Side-chain recognition between a minibinder and a bacterial cyclase

The target is a cyclase from Actinomycetota, and the chain shown may be a single domain of that protein.

Target sequence: MADQTESSIIIEATPAEVMAVVADLKNYPSWASAIKRVEIDESDKSGRPLRVTISIDAGAMRDTVSLAYDWSGSPDVVSWSLEDAKMLTAMDGAYEVREHPEGAEVSYRLTVDLSMPMLSMIKRKAEKDVVDSALKQLKKFVEEQ

The binder is a helical miniprotein of 71 residues, with this starting sequence: DIKFIYNLIKKAKKLLKKLGPKYRGDVRNLAFNALLAYFGDEDSDNFFSDDEIDEMADELMEKVVKEIKNE

Co-folded model of the target and the binder:
């Protein structure tokens, strides 16, 4: 519990508008700089992604990951966990979207582990950088629609 | 940052194996100075305080020693 990195941002759009963007994983490469390619491997009956393969390029960190998505907290929460990767041994995350007087409060939680030795403070900083960057890019993309 | 840390752990391990356990303090000082040079610039987006760098050096040496024991 203490190891999960989380940040929040206010996006000037409805919670439903934000969640629609979060759910549209095929479009992530158009706004999320670290995401280069997304393949939807399996979807539920409603068309929401359940299993996804994502190519990540965050400078010195590159991996192709398979994620399992969990929509049981819909429409407020979507979460995912790692099924396969080359370098990562865990990648658990969630978006949570709540009403706010100015639009929507969007929280992003992330935990990452690696197959190689790493310092805890560096891992948390890397998680924080990913979380903060993703929230900023999501805000920009949603608000410019 | 991840590549830098991975290489620093690898270098520190190589040095400690070569020099022996009596030199753990010297290897730690080398690691601390490398971390300080990389992360210690207050004007950098990549800044960590001296106390944070000290914690990193301690953790790095614990991992180095653990890896040597497990070989």
């Amino acid at each position: 519990m203490a190891d999960q990195t989380e940040s929040s941002i206010i996006i000037e759009a409805t919670p439903a508008e934000v969640m629609a963007v979060v759910a549209d994983l095929k479009n992530y490469p158009s706004w999320a700089s670290a995401i280069k390619r997304v393949e939807i491997d399996e979807s539920d009956k409603s068309g929401r992604p359940l299993r996804v393969t994502i190519s990540i390029d965050a400078g010195a960190m590159r991996d192709t990951v398979s994620l399992a998505y969990d929509w049981s907290g819909s429409p407020d929460v979507v979460s995912w966990s790692l099924e396969d990767a080359k370098m990562l041994t865990a990648m658990d995350g969630a978006y949570e979207v709540r009403e706010h007087p100015e639009g929507a409060e969007v929280s992003y939680r992330l935990t990452v582990d690696l197959s190689m030795p790493m310092l805890s403070m560096i891992k948390r900083k890397a998680e924080k950088d990913v979380v903060d960057s993703a929230l900023k890019q999501l805000k920009k993309f949603v608000e410019e629609q | 940052d991840i590549k830098f840390i991975y290489n620093l752990i690898k270098k520190a391990k190589k040095l400690l194996k070569k020099l022996g356990p009596k030199y753990r303090g010297d290897v730690r000082n080398l690691a601390f100075n490398a971390l300080l040079a990389y992360f210690g610039d207050e004007d950098s987006d990549n800044f960590f305080s001296d106390d944070e760098i000290d914690e990193m050096a301690d953790e790095l040496m614990e991992k180095v020693v653990k890896e040597i024991k497990n070989e």

The site centers on a target loop, M116 to L119, and the helix that follows it, which presents S120, M121, I122, K125, A126 and D129. Target A60, in another loop, and M61, in a strand, lie alongside. All complexes described here are models, and every binding outcome is a prediction drawn from them, not a measurement. Each variant is made from and compared with the baseline, the best design up to that point.

Variant 1. D1M, at the binder's N-terminus, gives a better predicted binder. The aspartate forms a salt bridge with target K125, whereas methionine lies against I122, K125 and A126. Target K125 also exchanges its hydrogen bond with binder N46 for a backbone hydrogen bond with binder D45. Covering nonpolar surface on this helix appears to be worth more than the charge pair. D1M is carried forward.

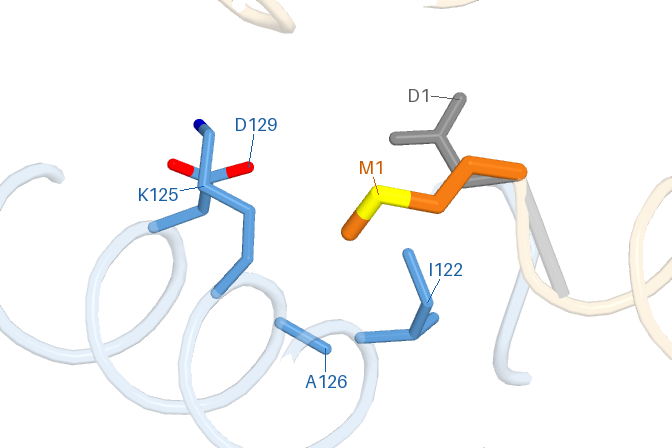
D1M is shown with the old side chain in gray, the new one in orange, and target I122, K125, A126 and D129 in blue. These views use one predicted model apiece and draw its polar contacts as dashes; the text follows the consensus of the predictions, so the two can differ.

Variant 2. With M1S at the same position, predicted affinity is lower. Serine only grazes target I122, giving up the methionine's packing across I122, K125 and A126. It is probably too short and polar to cover this patch, and M1 stays.

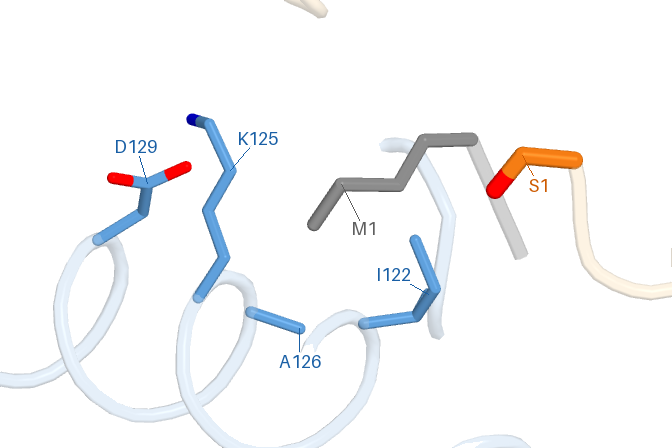
M1S is shown beside target I122, K125, A126 and D129.

Variant 3. I5R, in the binder's first helix, is computed to be strongly unfavorable. Isoleucine nestles among target M118, L119 and I122, while the arginine variant has no reliable modeled position on the target. A long, charged side chain is presumably costly to bury among these hydrophobic groups. The change is dropped.

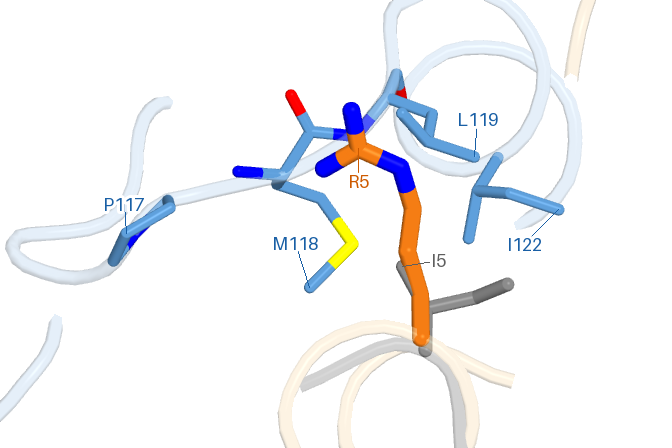
I5R is overlaid on the baseline's pose, with target P117, M118, L119 and I122.

Variant 4. Y6W, also in the first helix, scores about level with the baseline. Tyrosine contacts target M116 and P117, and tryptophan rests on M116 alone. The larger ring brings no evident advantage, so Y6 remains.

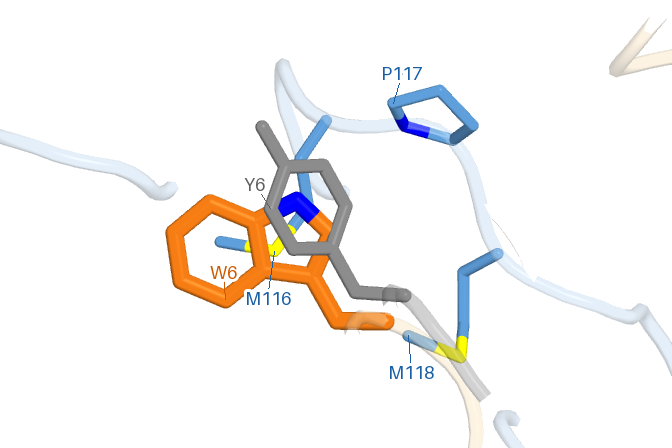
Y6W appears next to target M116, P117 and M118.

Variant 5. M56Y and K63I, both in the third helix, together give a far poorer predicted binder. In the baseline, M56 fits against target L119, M121 and I122, and K63 lies along target M118 and L119. The variant cannot be placed with confidence. A rigid tyrosine ring may crowd the space that methionine fills, but the effects of the two changes cannot be separated here. Neither is kept.

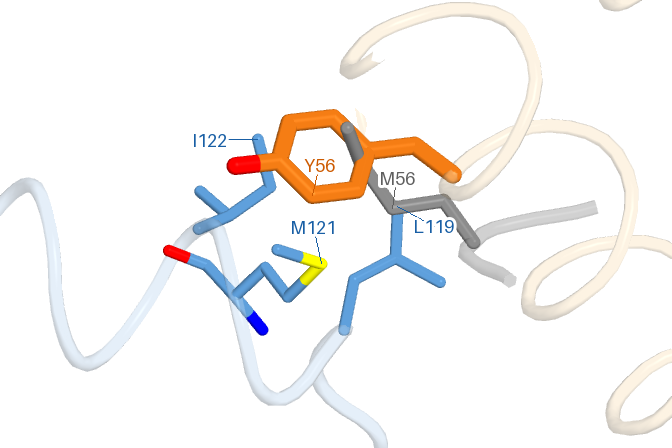
M56Y is shown with target L119, M121 and I122.

Variant 6. F48K, in the loop before the third helix, scores far below the baseline. The phenyl ring covers target M121, I122 and K125, and with lysine no dependable complex emerges. Losing a broad nonpolar face is a likely cause, perhaps compounded by a positive charge near target K125. F48 stays.

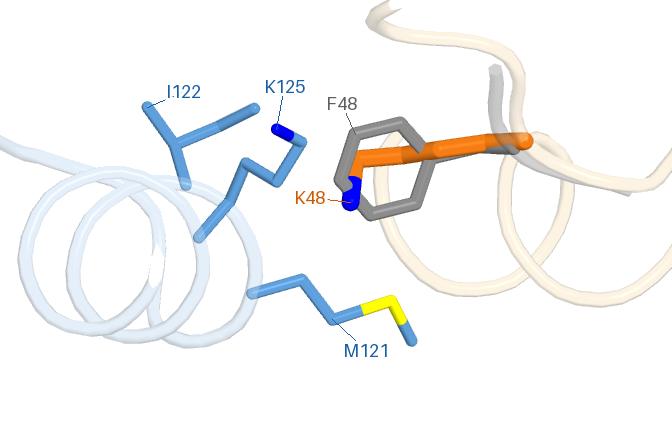
F48K is superimposed on the baseline's pose, beside target M121, I122 and K125.

Variant 7. Predicted affinity is much lower with M56V alone. Methionine reaches from the third helix to target L119, M121 and I122, but the valine variant's placement is uncertain. Hydrophobicity by itself seems insufficient here, since a short, branched side chain cannot reproduce methionine's reach and flexibility. M56 is retained.

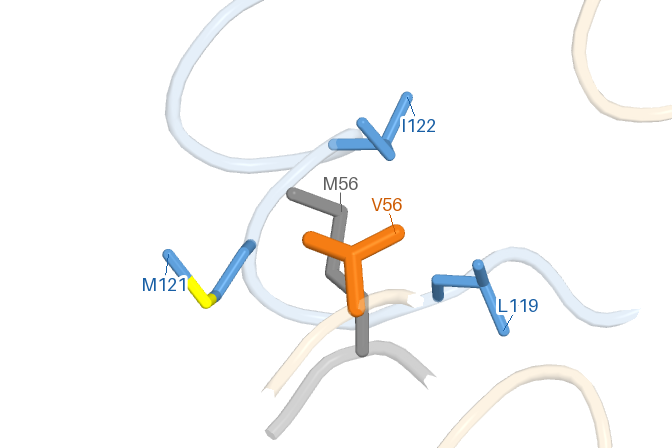
M56V is drawn against target L119, M121 and I122.

Variant 8. I2F, at the start of the first helix, leaves predicted affinity essentially unchanged. Isoleucine touches target A60, L114 and M118, while phenylalanine spreads over target M61, L114, M118, I122 and A126. The contacts do not explain why the wider footprint earns nothing. The baseline keeps I2.

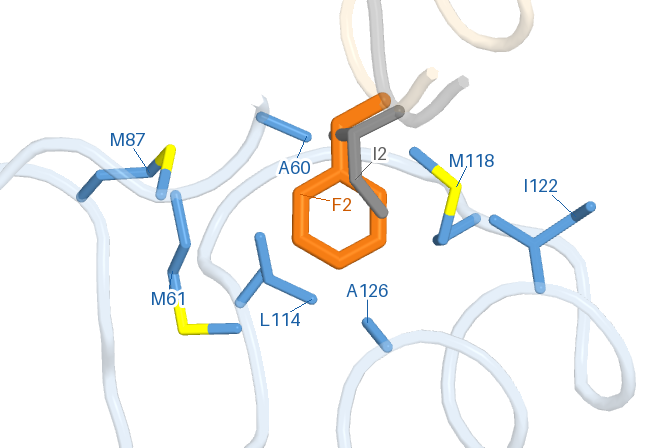
I2F is shown among target A60, M61, M87, L114, M118, I122 and A126.

Variant 9. I5L, in the first helix, makes a much poorer predicted binder. Isoleucine's fit against target M118, L119 and I122 gives way to a model too uncertain to interpret. The two residues are isomers, which points to shape as the cause: leucine branches one carbon farther from the backbone and may put its bulk where there is no room. It is not adopted.

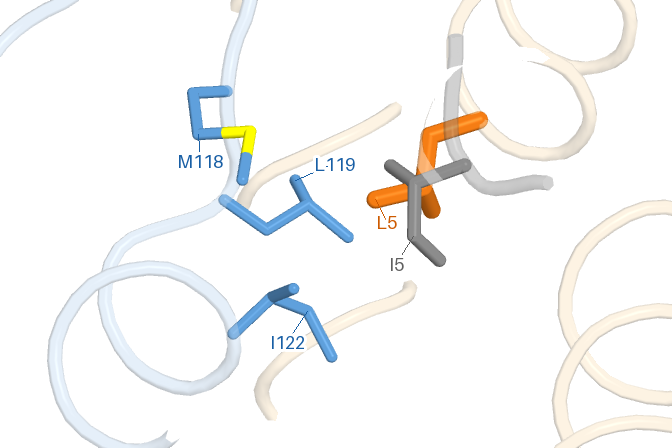
I5L appears with target M118, L119 and I122.

Variant 10. E59D, in the third helix, is computed to be unfavorable. Glutamate lies against target L119 and hydrogen-bonds to both the backbone and the side chain of S120. Aspartate preserves the packing and the backbone bond but loses the bond to the hydroxyl, probably because it is a methylene shorter. A new contact between binder L60 and target L119 does not make up the difference, and E59 stays.

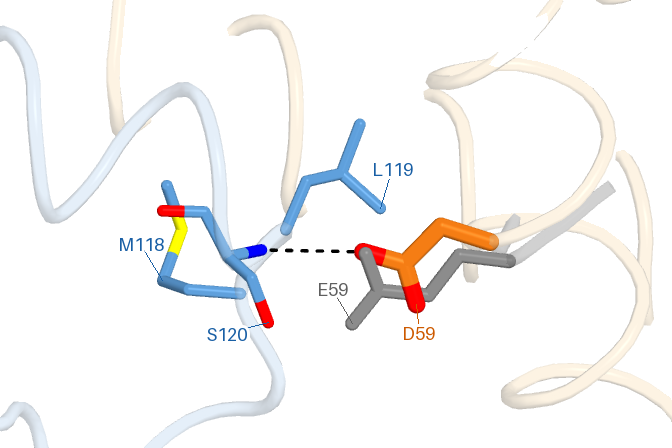
E59D is shown beside target M118, L119 and S120.

Variant 11. Y6A in the first helix and K63E in the third are together computed to be roughly neutral. Tyrosine's packing against target M116 and P117 shrinks to glancing contact with M116 and M118. Binder position 63 shifts from target M118 and L119 to P117, and binder L60 now meets target L119. Both changed positions seem tolerant, although gains and losses could be canceling. The baseline is unchanged.

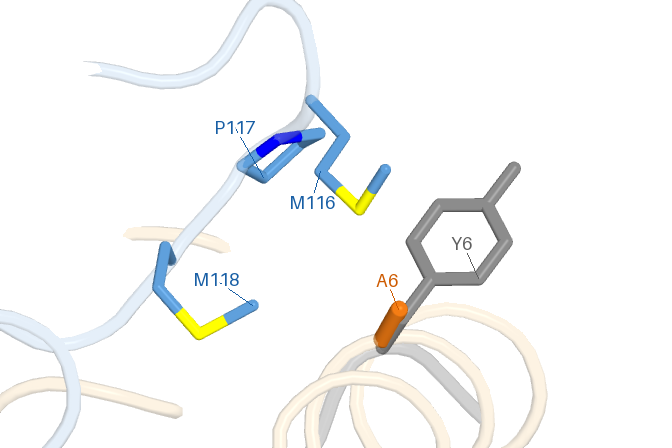
Y6A is drawn with target M116, P117 and M118.

Variant 12. Combining M1Q at the N-terminus with M56I in the third helix lowers predicted affinity sharply. Between them, the methionines cover target L119, M121, I122, K125 and A126, and the variant yields no trustworthy arrangement. The result with M56V makes the branched isoleucine a suspect, though the polar glutamine may also contribute. Both changes are discarded.

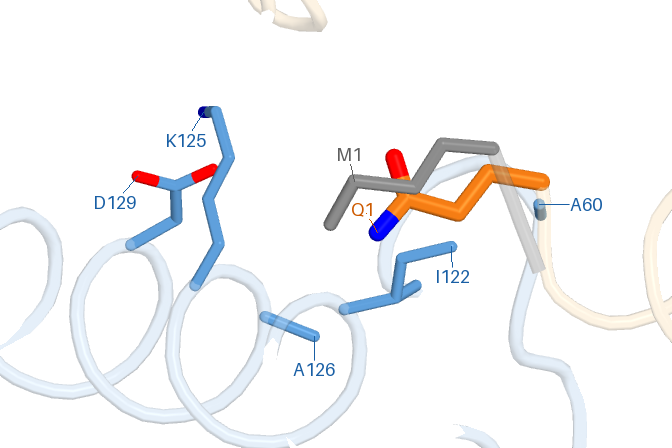
M1Q is shown near target A60, I122, K125, A126 and D129.

Variant 13. E42D, in the loop after the second helix, scores about the same as the baseline. Neither acid makes lasting contact with the target, so shortening the side chain while keeping its charge plausibly matters little. E42 remains.

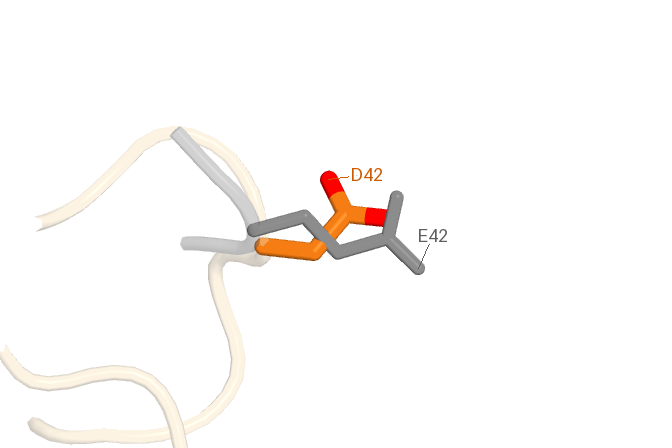
E42D is shown with no target residue near enough to draw.

Variant 14. M1D at the N-terminus, paired with E67A late in the third helix, gives a poorer predicted binder. Aspartate merely brushes target A60, leaving the methionine's patch on I122, K125 and A126. Alanine loses the glutamate's faint contact with target P117. Variant 1 suggests that position 1 could account for the decline, but E67A is not tested alone. Neither is kept.

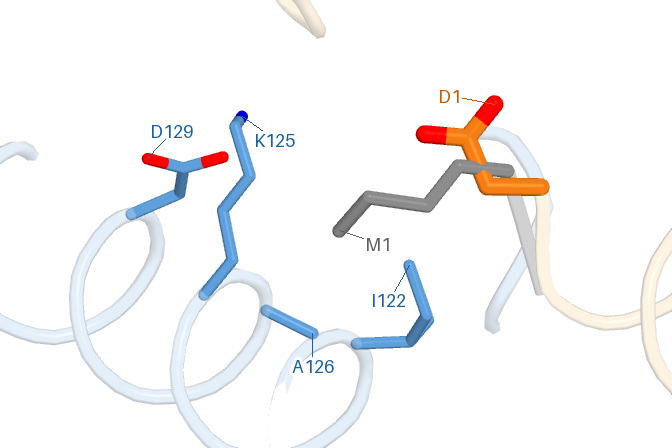
M1D appears beside target I122, K125, A126 and D129.

Variant 15. F48V, in the loop before the third helix, is computed to be highly unfavorable. Where phenylalanine spans target M121, I122 and K125, valine reaches only M121. The backbone hydrogen bond between binder D45 and target K125 also disappears, as does the packing of binder E55 against target M121. The ring therefore seems to support neighboring contacts as well as making its own, and it is retained.

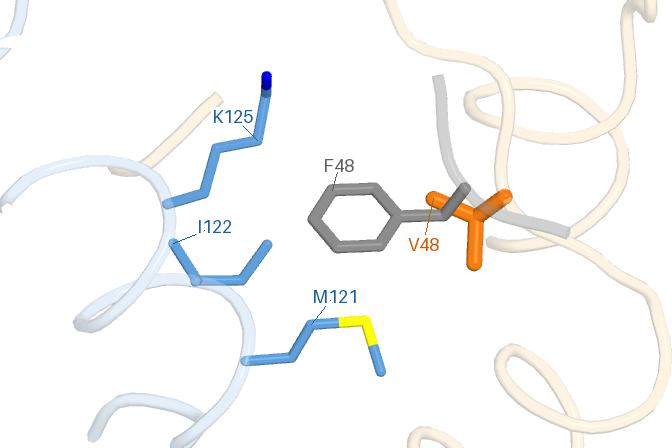
F48V is shown with target M121, I122 and K125.

Variant 16. M56E, in the third helix, scores far below the baseline. Methionine sits among target L119, M121 and I122, whereas the glutamate variant finds no convincing binding mode. Glutamate has similar reach, but its carboxylate would presumably have to shed water among side chains that offer no polar partner. M56 stays.

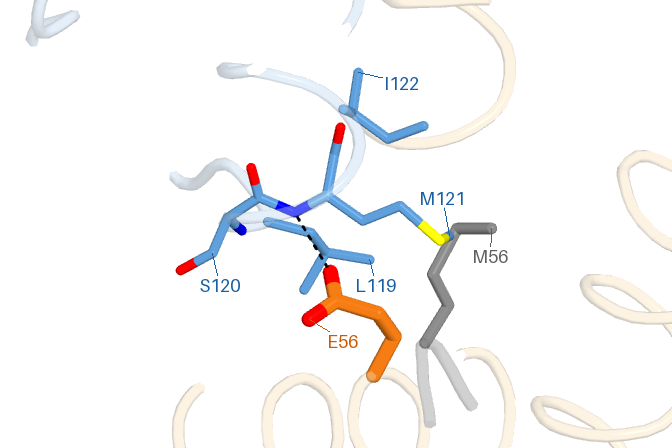
M56E is drawn beside target L119, S120, M121 and I122.

Variant 17. With I5V in the first helix and D45P in the loop after the second, predicted affinity is higher. Valine meets the same target residues as isoleucine, M118, L119 and I122, and the backbone hydrogen bond from position 45 to target K125 persists, so the contacts do not explain the gain. Valine preserves the β-branching that leucine lacks, and proline may stiffen the loop, but neither can be credited alone. Both are carried forward.

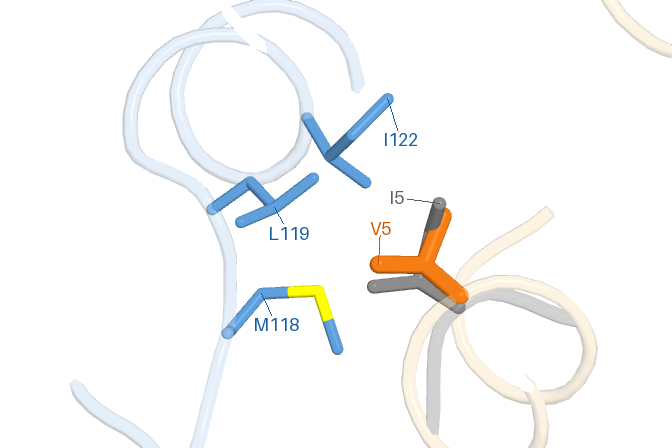
I5V is shown against target M118, L119 and I122.

Variant 18. K10M, farther along the first helix, scores above the baseline. Lysine has no sustained contact with the target, while methionine settles against target P117. A flexible, nonpolar side chain on the proline ring probably extends the hydrophobic interface at its edge. K10M joins the baseline.

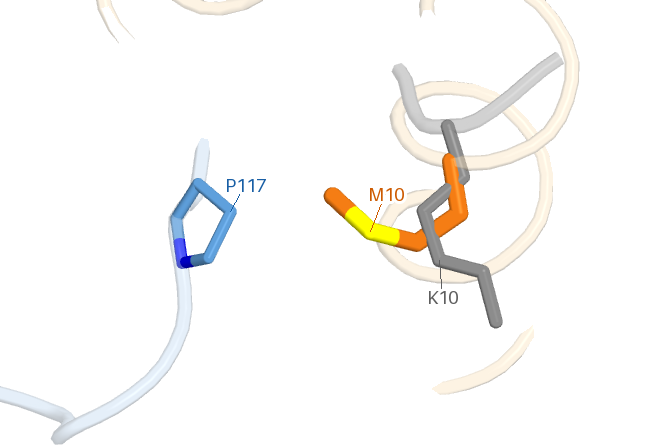
K10M appears next to target P117.

Variant 19. M1D, made alone at the N-terminus of this baseline, is computed to be unfavorable. Packing against target I122, K125 and A126 dwindles to light contact with I122 and K125, and binder P45 loses its backbone hydrogen bond to target K125. The starting design's salt bridge does not return. The result again suggests a preference for a long, nonpolar residue here, and M1 stays.

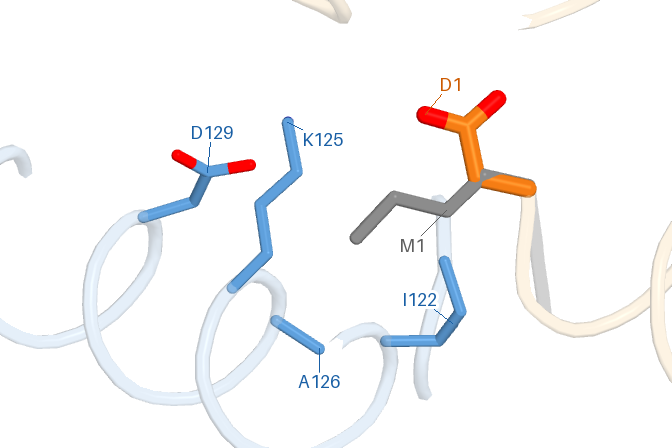
M1D is shown with target I122, K125, A126 and D129.

The best design overall is variant 18, which carries D1M, I5V, K10M and D45P. It is a far better predicted binder than the starting design, and its interface is modeled with confidence.

Final sequence: MIKFVYNLIMKAKKLLKKLGPKYRGDVRNLAFNALLAYFGDEDSPNFFSDDEIDEMADELMEKVVKEIKNE

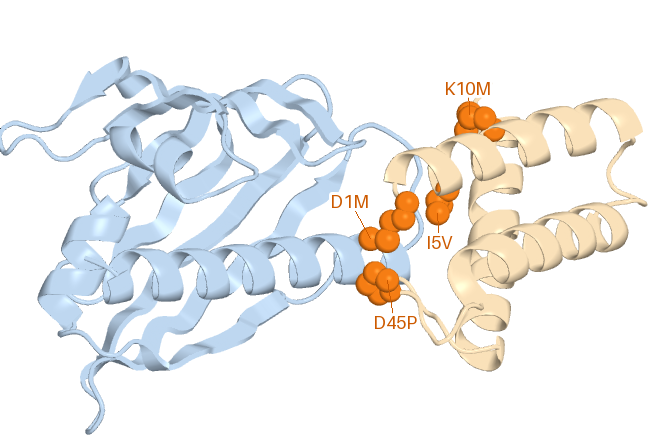
The whole final complex is shown with the target in pale blue, the binder in pale orange, and the side chains changed by D1M, I5V, K10M and D45P as orange spheres.

The predictions favor a binder that surrounds target M118, L119, M121 and I122 with closely fitted hydrophobic side chains. Binder positions 5, 48 and 56 appear to carry this core. Position 5 prefers a β-branched residue, valine or isoleucine, position 48 the broad ring of phenylalanine, and position 56 the long, unbranched chain of methionine. Around the core, the models favor methionine at position 1 against the target helix, methionine at position 10 against target P117, and glutamate at position 59, long enough to reach both the backbone and the hydroxyl of target S120. Proline at position 45 is favored in combination with V5, while positions 2, 6, 42 and 63 tolerate some substitution without predicted benefit.

The changes to avoid are charges in the core, a short polar or acidic residue at position 1, and shorter side chains at positions 48, 56 and 59. Even conservative hydrophobic exchanges such as I5L and M56V carry large predicted penalties, so at this site shape appears to matter as much as hydrophobicity.